Side-chain substitutions in a minibinder against a helix-turn-helix protein

A binder for this helix-turn-helix domain protein from Chrysiogenaceae faced a mixed chemical problem. The site combined aromatic and aliphatic side chains, which favor burial, with charged groups and exposed backbone, which are costly to shield from water unless given a polar partner. The starting design was a helical minibinder of 65 residues.

Target sequence: MSSKKSPIHPLYQYRVFRDLTQEHIAKSIGVSRAHISGIERGTHVPSKKLAQAIEQATIGVVKAEDILLFHDHYSEENSKPK

Starting binder sequence: SEEEYRRYARRLAELDEDDEAAQEALVDELAGLPSATFHRLMRTNPRARRLEQRSMSRYFRAQLA

Computed backbone of the complex, before any changes:
């Protein structure tokens, strides 16, 4: 069993901490719940504008910069030849 | 509650910006508040927002190391 752990998306971290659903966030910014799910899993890279909308929906607690950093990190880990 | 909100608003106003341990302890206490009280502090207190954002960001970035 692997002991390697992938980082947790900062929006997921915030939502679980505040007991909020993906649907709550999705409605707040005008996207589908599936869209939020893909973002949190790292399979859907949000635009800079969307990352900023997420920051606003979290009352500034989740930084757009950290969202983008997560996806840059995810992309690098999944583009490496292993 | 109103008393709980006022207590933390006062502590935030009195917080020493150079005391990182006190800042971290306060952030940890804010994290344990009922959602309504927490959101009220975030809406009304720019210092509370900055501390929470900084703490969340540090926690996330530690996972990348």
């Amino acid at each position: 069993m692997s002991s390697k752990k992938s980082p947790i998306h900062p929006l997921y971290q915030y939502r679980v901490f505040r007991d909020l659903t993906q649907e709550h966030i999705a409605k707040s910014i005008g996207v589908s719940r599936a869209h939020i799910s893909g973002i949190e899993r790292g399979t859907h890279v949000p635009s800079k504008k969307l990352a900023q909308a997420i920051e606003q929906a979290t009352i500034g607690v989740v930084k757009a910069e950290d969202i983008l950093l997560f996806h840059d990190h995810y992309s690098e880990e999944n583009s490496k030849p292993k | 509650s109103e008393e709980e909100y006022r207590r933390y608003a006062r502590r935030l106003a009195e917080l020493d910006e150079d005391d990182e341990a006190a800042q971290e302890a306060l952030v940890d206490e804010l994290a344990g508040l009922p959602s309504a009280t927490f959101h009220r502090l975030m809406r009304t207190n720019p210092r509370a927002r900055r501390l929470e954002q900084r703490s969340m960001s540090r926690y996330f970035r530690a996972q990348l190391a």

Every structure and outcome described here was computed, and no statement about binding rests on an experiment.

In the starting model, the binder's fourth helix made most of the contacts, running from the target loop around Val61, past the acidic Glu65 and Asp66, to a largely nonpolar surface that included Pro7, Pro10, Leu69 and Phe70. The second and third helices met the target's Phe17, Arg18 and Ile59. Each candidate was built on, and compared with, the best design so far, called the reference. Substitutions always refer to the binder.

1. F60W was expected to reduce affinity. Phe60, in the fourth helix, had rested against the target's Pro10, Asp66, Leu69 and Phe70, whereas the tryptophan candidate could not be placed on the target with confidence. The larger indole may have fitted poorly into a space that suited a phenyl ring. The starting design remained the reference.

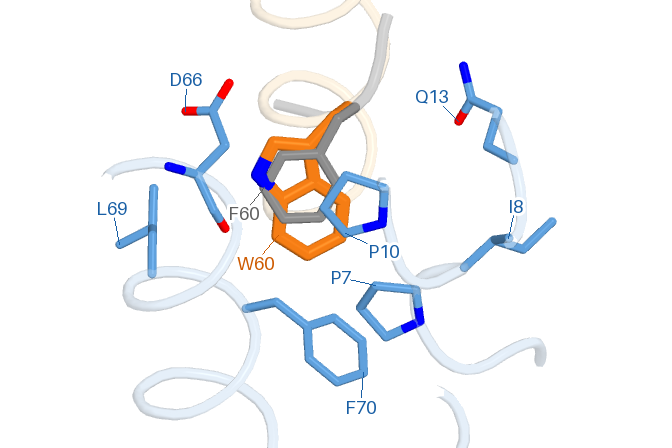
F60W beside target residues including Pro10, Asp66, Leu69 and Phe70, with the old side chain in gray, the new one in orange and the target's residues in blue. The close-ups each come from a single predicted structure, whose polar contacts are dashed; the text counts only contacts that most of the models share.

2. S35Q+L64N came out behind in the prediction and was set aside. Ser35, in the third helix, had only grazed the target's Arg18, while Leu64, near the end of the fourth, had lain against the target's Pro7, Leu69 and His73. The candidate had no reliable binding mode. Exchanging leucine for a polar amide plausibly gave up useful burial, although the two substitutions were not separated.

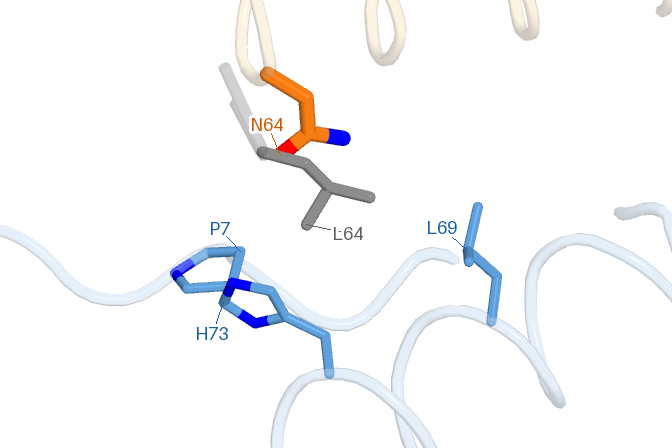
L64N near the target's Pro7, Leu69 and His73, with the candidate laid onto the earlier design's pose.

3. F60M gave a predicted loss, leaving the reference unchanged. The contacts of Phe60 with the target's Pro10, Asp66, Leu69 and Phe70 gave way to an uncertain placement of the binder. Methionine is nonpolar but flexible and lacks a flat face, so hydrophobicity alone appeared insufficient here.

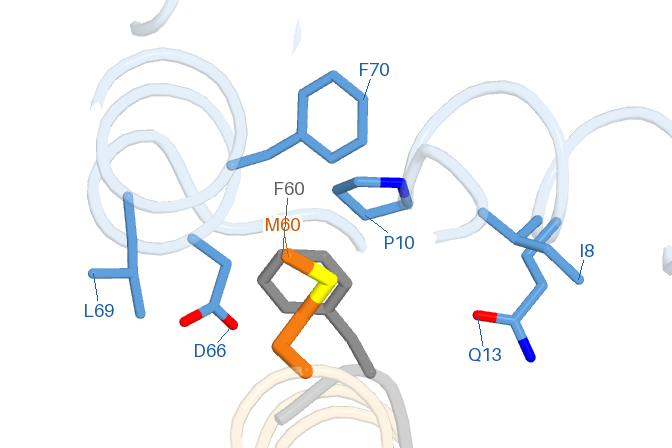
F60M among the target's Ile8, Pro10, Gln13, Asp66, Leu69 and Phe70.

4. Q63L was expected to be a weaker binder and was not kept. Gln63, in the fourth helix, had touched the target's Pro7 and Ile8 and formed hydrogen bonds to the Ile8 backbone and to Gln13. With leucine the model settled on no dependable arrangement. A hydrocarbon side chain cannot hydrogen-bond, and it may have left the target's backbone without a partner.

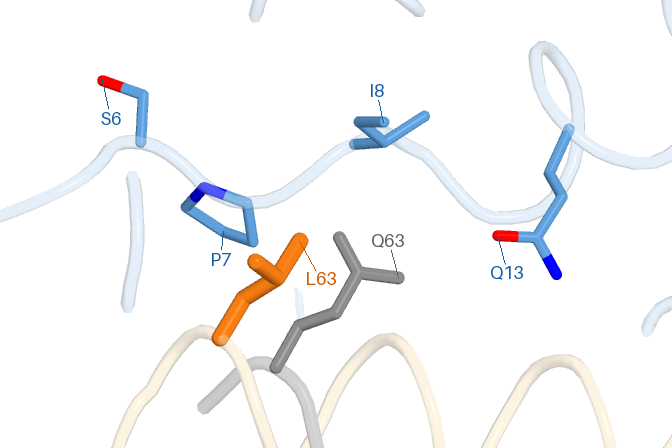
Q63L beside the target's Ser6, Pro7, Ile8 and Gln13.

5. F60Y fell behind the reference in the prediction and was dropped. Tyrosine preserved the ring that had met the target's Pro10, Asp66, Leu69 and Phe70, yet the complex became uncertain. The added hydroxyl may have lacked room or a hydrogen-bonding partner. Together with tryptophan and methionine, this suggested a site sensitive to the exact shape of phenylalanine.

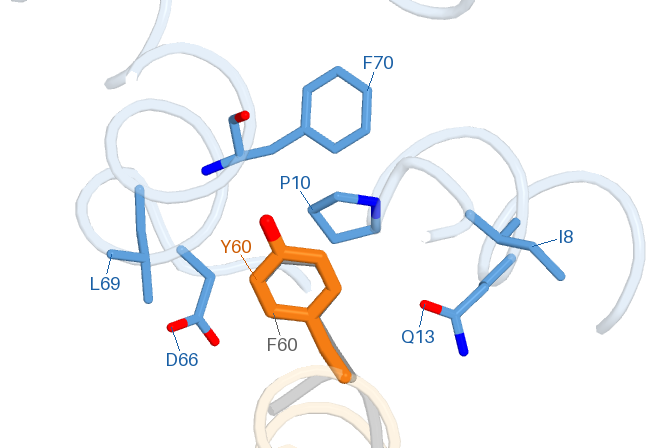
F60Y with the target's Ile8, Pro10, Gln13, Asp66, Leu69 and Phe70.

6. Q63N led to a predicted loss, so glutamine stayed. Asparagine offered the same amide on a chain one methylene shorter, but no trustworthy pose emerged. It may have been too short to reach the target's Ile8 backbone while also lying against Pro7. The leucine and asparagine results together implied that both polarity and length mattered.

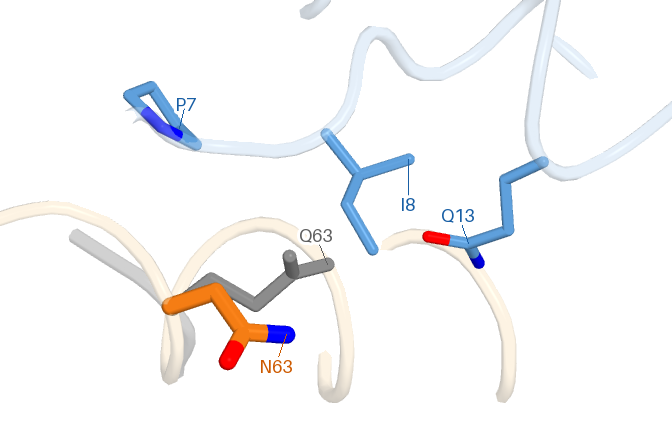
Q63N near the target's Pro7, Ile8 and Gln13.

7. Y59R was expected to enhance affinity and became the reference. Tyr59, in the fourth helix, had leaned on the target's Gln13, whereas Arg59 made no persistent contact. The binder's Gln63 also lost its hydrogen bond to Gln13, and its Gln53 exchanged a hydrogen bond to the target's Gly60 backbone for simple packing on that residue. These contacts did not explain the gain. Arginine's greater helix propensity and tolerance of solvent were possible contributors.

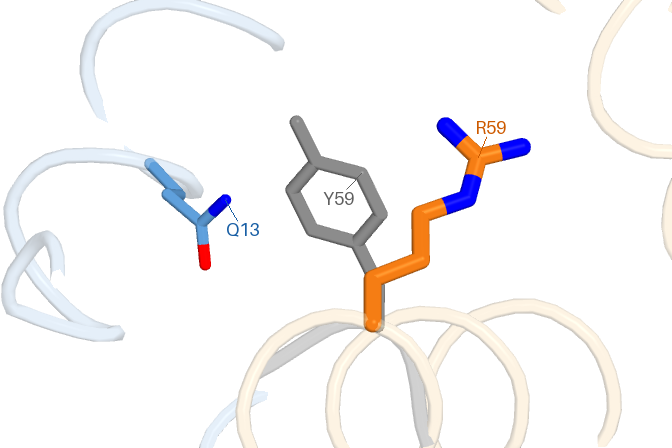
Y59R beside the target's Gln13.

8. A31Q+Q63E came out behind in the prediction, and the Y59R design remained the reference. Gln31, in the second helix, touched the target's Phe17 as alanine had. Glu63 retained packing on the target's Ile8 and a hydrogen bond to its backbone, but lost Pro7. Elsewhere, the binder's Met42 reached the target's Val61, and its Gln53 reverted to hydrogen bonding with the Gly60 backbone. A charge at position 63 may have been costly to shield from water, but either substitution could have caused the loss.

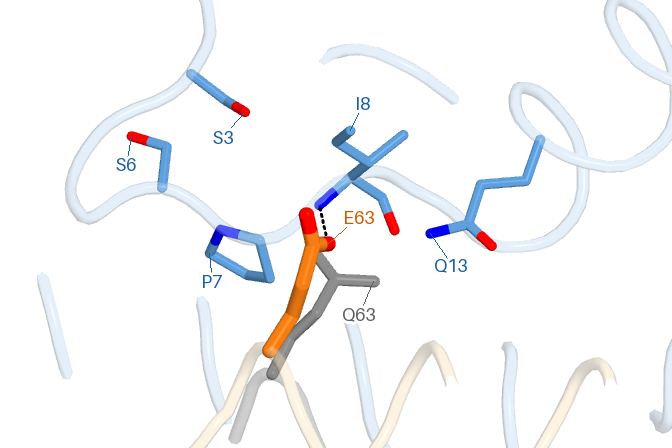
Q63E with the target's Ser3, Ser6, Pro7, Ile8 and Gln13.

9. R61E produced a large predicted loss and was discarded. Arg61, in the fourth helix, had formed salt bridges with the target's Glu65 and Asp66 and lain against Leu69. With glutamate, the binder had no well-defined position. The likely cause was the replacement of an attraction to the acidic pair by a repulsion.

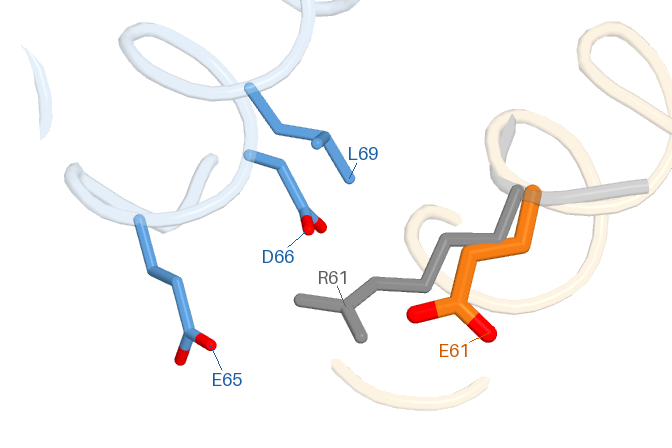
R61E facing the target's Glu65, Asp66 and Leu69.

10. F60Y+Q63M was expected to be a much weaker binder and was not carried forward. The model gave no credible arrangement to replace the packing of Phe60 around the target's Pro10 and Phe70, or the hydrogen bond from Gln63 to the target's Ile8 backbone. Tyrosine had already been unfavorable alone, and methionine lacked glutamine's amide, although its share of the loss was unknown.

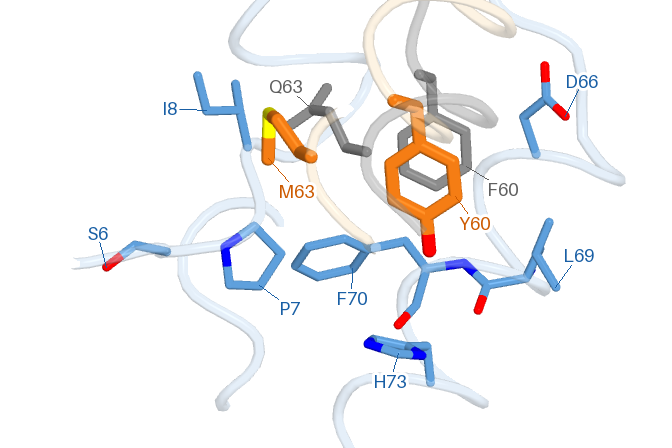
F60Y+Q63M among the target's Ser6, Pro7, Ile8, Asp66, Leu69, Phe70 and His73.

11. E52M gave a predicted gain and joined Y59R in the reference. Glu52, in the fourth helix, had contacted only the target's Val61, whereas Met52 spanned Val61 and Phe17. The binder's Val27 also came against Phe17, and the backbones of its Ala31 and Leu33 formed hydrogen bonds with the target's Arg18. Replacing a carboxylate with a flexible nonpolar chain probably suited this hydrophobic patch and let the second helix settle against the target.

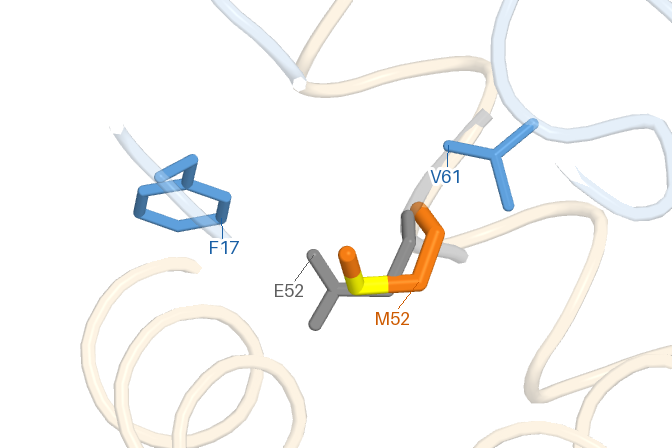
E52M with the target's Phe17 and Val61.

12. H39Y+Q63V was expected to reduce affinity, so the reference stood. Tyr39, in the third helix, met the target's Ile59 as histidine had. Val63 touched the target's Pro7 but lost both the packing and the backbone hydrogen bond at Ile8. The binder's Ser35 gained a hydrogen bond to the target's Arg18, while the backbones of its Leu33 and Met56 lost theirs to Arg18 and Gln13, respectively. The result fitted a preference for glutamine at position 63, without excluding a cost from tyrosine.

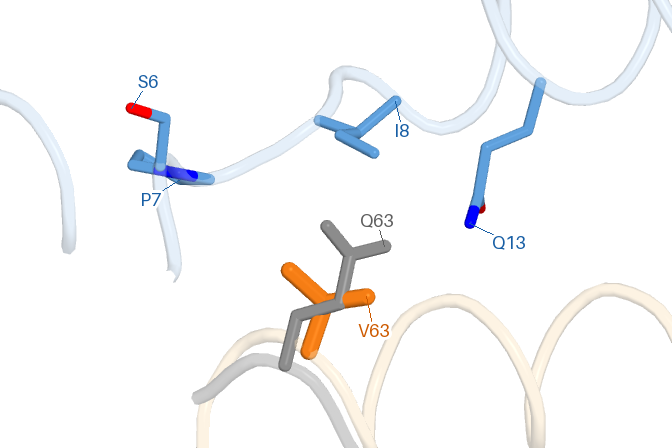
Q63V beside the target's Ser6, Pro7, Ile8 and Gln13.

13. E4L+A31G came out ahead in the prediction, and both substitutions entered the reference. Position 4, in the first helix, made no lasting target contact as either residue. Gly31 gave up alanine's contact with the target's Phe17 but kept the backbone hydrogen bond to Arg18, and the binder's Met56 ceased to pack against the target's Gln13. The contacts offered no clear reason for the gain. Glycine may have eased the approach to Phe17 and Arg18, but neither substitution was tested alone.

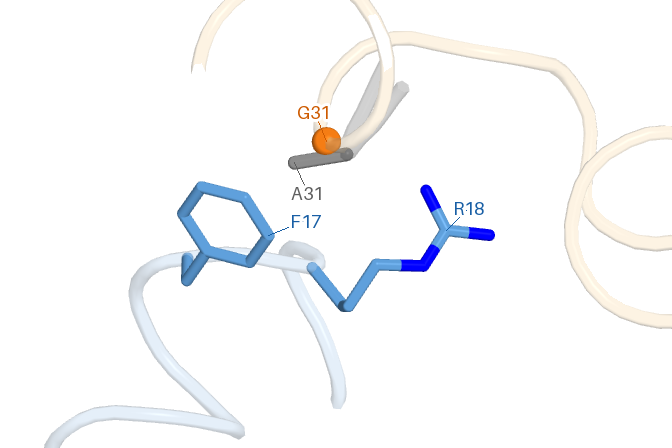
A31G near the target's Phe17 and Arg18.

14. D16S left the predicted affinity essentially unchanged, and the reference was retained. Neither aspartate nor serine in this binder loop engaged the target steadily, consistent with a position that had little bearing on the interface.

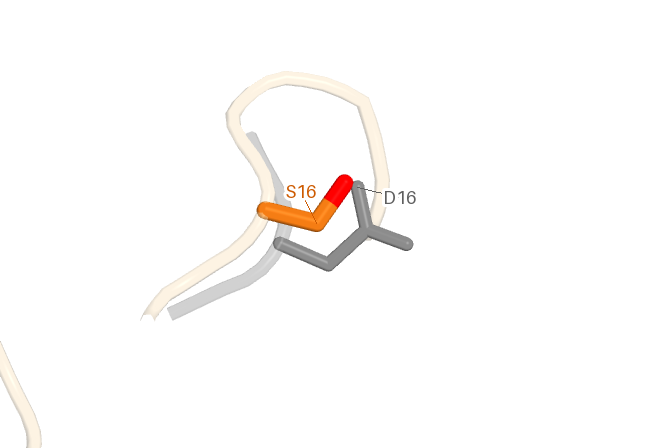
D16S, with no target residue close enough to be drawn.

15. G31L brought a predicted loss, so glycine was kept. Leu31 gained contact with the target's Phe17 and preserved the backbone hydrogen bond to Arg18. However, the binder's Val27 and Met52 both lost Phe17, and its Met56 backbone lost the hydrogen bond to the target's Gln13. The bulky side chain seemed to displace its neighbors, so that a local addition came at the expense of the surrounding fit.

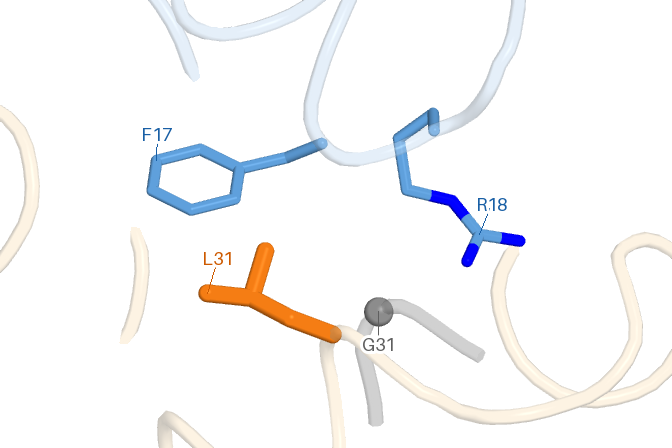
G31L beside the target's Phe17 and Arg18.

16. R61F+L64K came out far behind in the prediction and was set aside. Phe61 had no stable contact in place of arginine's salt bridges to the target's Glu65 and Asp66. Lys64 paired with the target's Glu77 but left Pro7, Leu69 and His73. The binder's Phe60 and Phe38 also lost the target's Pro10 and Ile59, respectively, while its Ser35 gained a hydrogen bond to the target's Arg18 and its Arg49 reached Gly60. The new interactions apparently did not compensate, though the loss could not be divided between the substitutions.

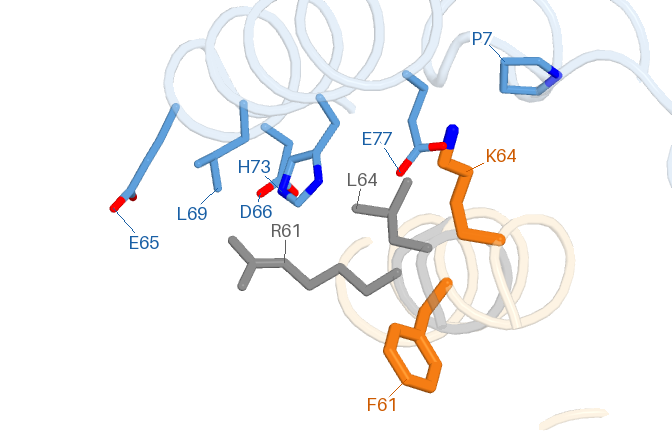
R61F+L64K with the target's Pro7, Glu65, Asp66, Leu69, His73 and Glu77.

The best design was candidate 13, which carried E4L+A31G+E52M+Y59R. It had a confidently modelled interface and was expected to be a much stronger binder than the starting design.

Final binder sequence: SEELYRRYARRLAELDEDDEAAQEALVDELGGLPSATFHRLMRTNPRARRLMQRSMSRRFRAQLA

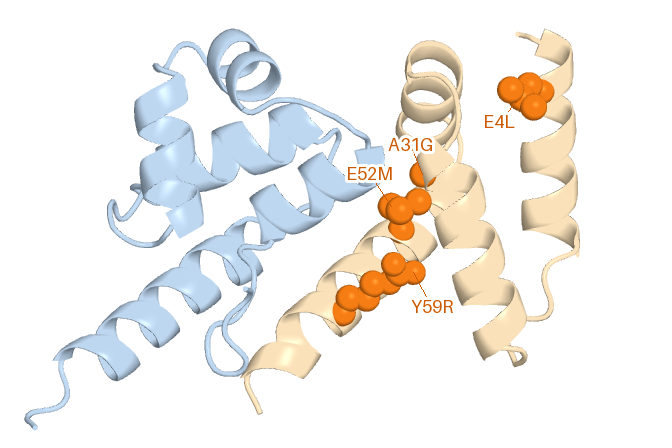
The final complex, with the target in pale blue, the binder in pale orange and the side chains that differ from the start as orange spheres.

Overall, the predictions favored an interface carried by the binder's fourth helix. They preferred phenylalanine at position 60 against the target's Pro10, Leu69 and Phe70, arginine at 61 opposite Glu65 and Asp66, and glutamine at 63, long and polar enough to reach the Ile8 backbone. Leucine at 64 appeared suited to Pro7, Leu69 and His73, although it was only changed in combination. Methionine was favored at binder position 52, bridging the target's Phe17 and Val61 alongside the binder's Val27 and Met56, and a small residue at 31 seemed to leave room for that packing and for backbone hydrogen bonds to the target's Arg18. Arginine was preferred to tyrosine at binder position 59 despite making no steady contact. The predictions argued against bulk at 31, a carboxylate at 52, even close analogues of phenylalanine at 60, loss of the positive charge at 61, and a shorter or nonpolar side chain at 63.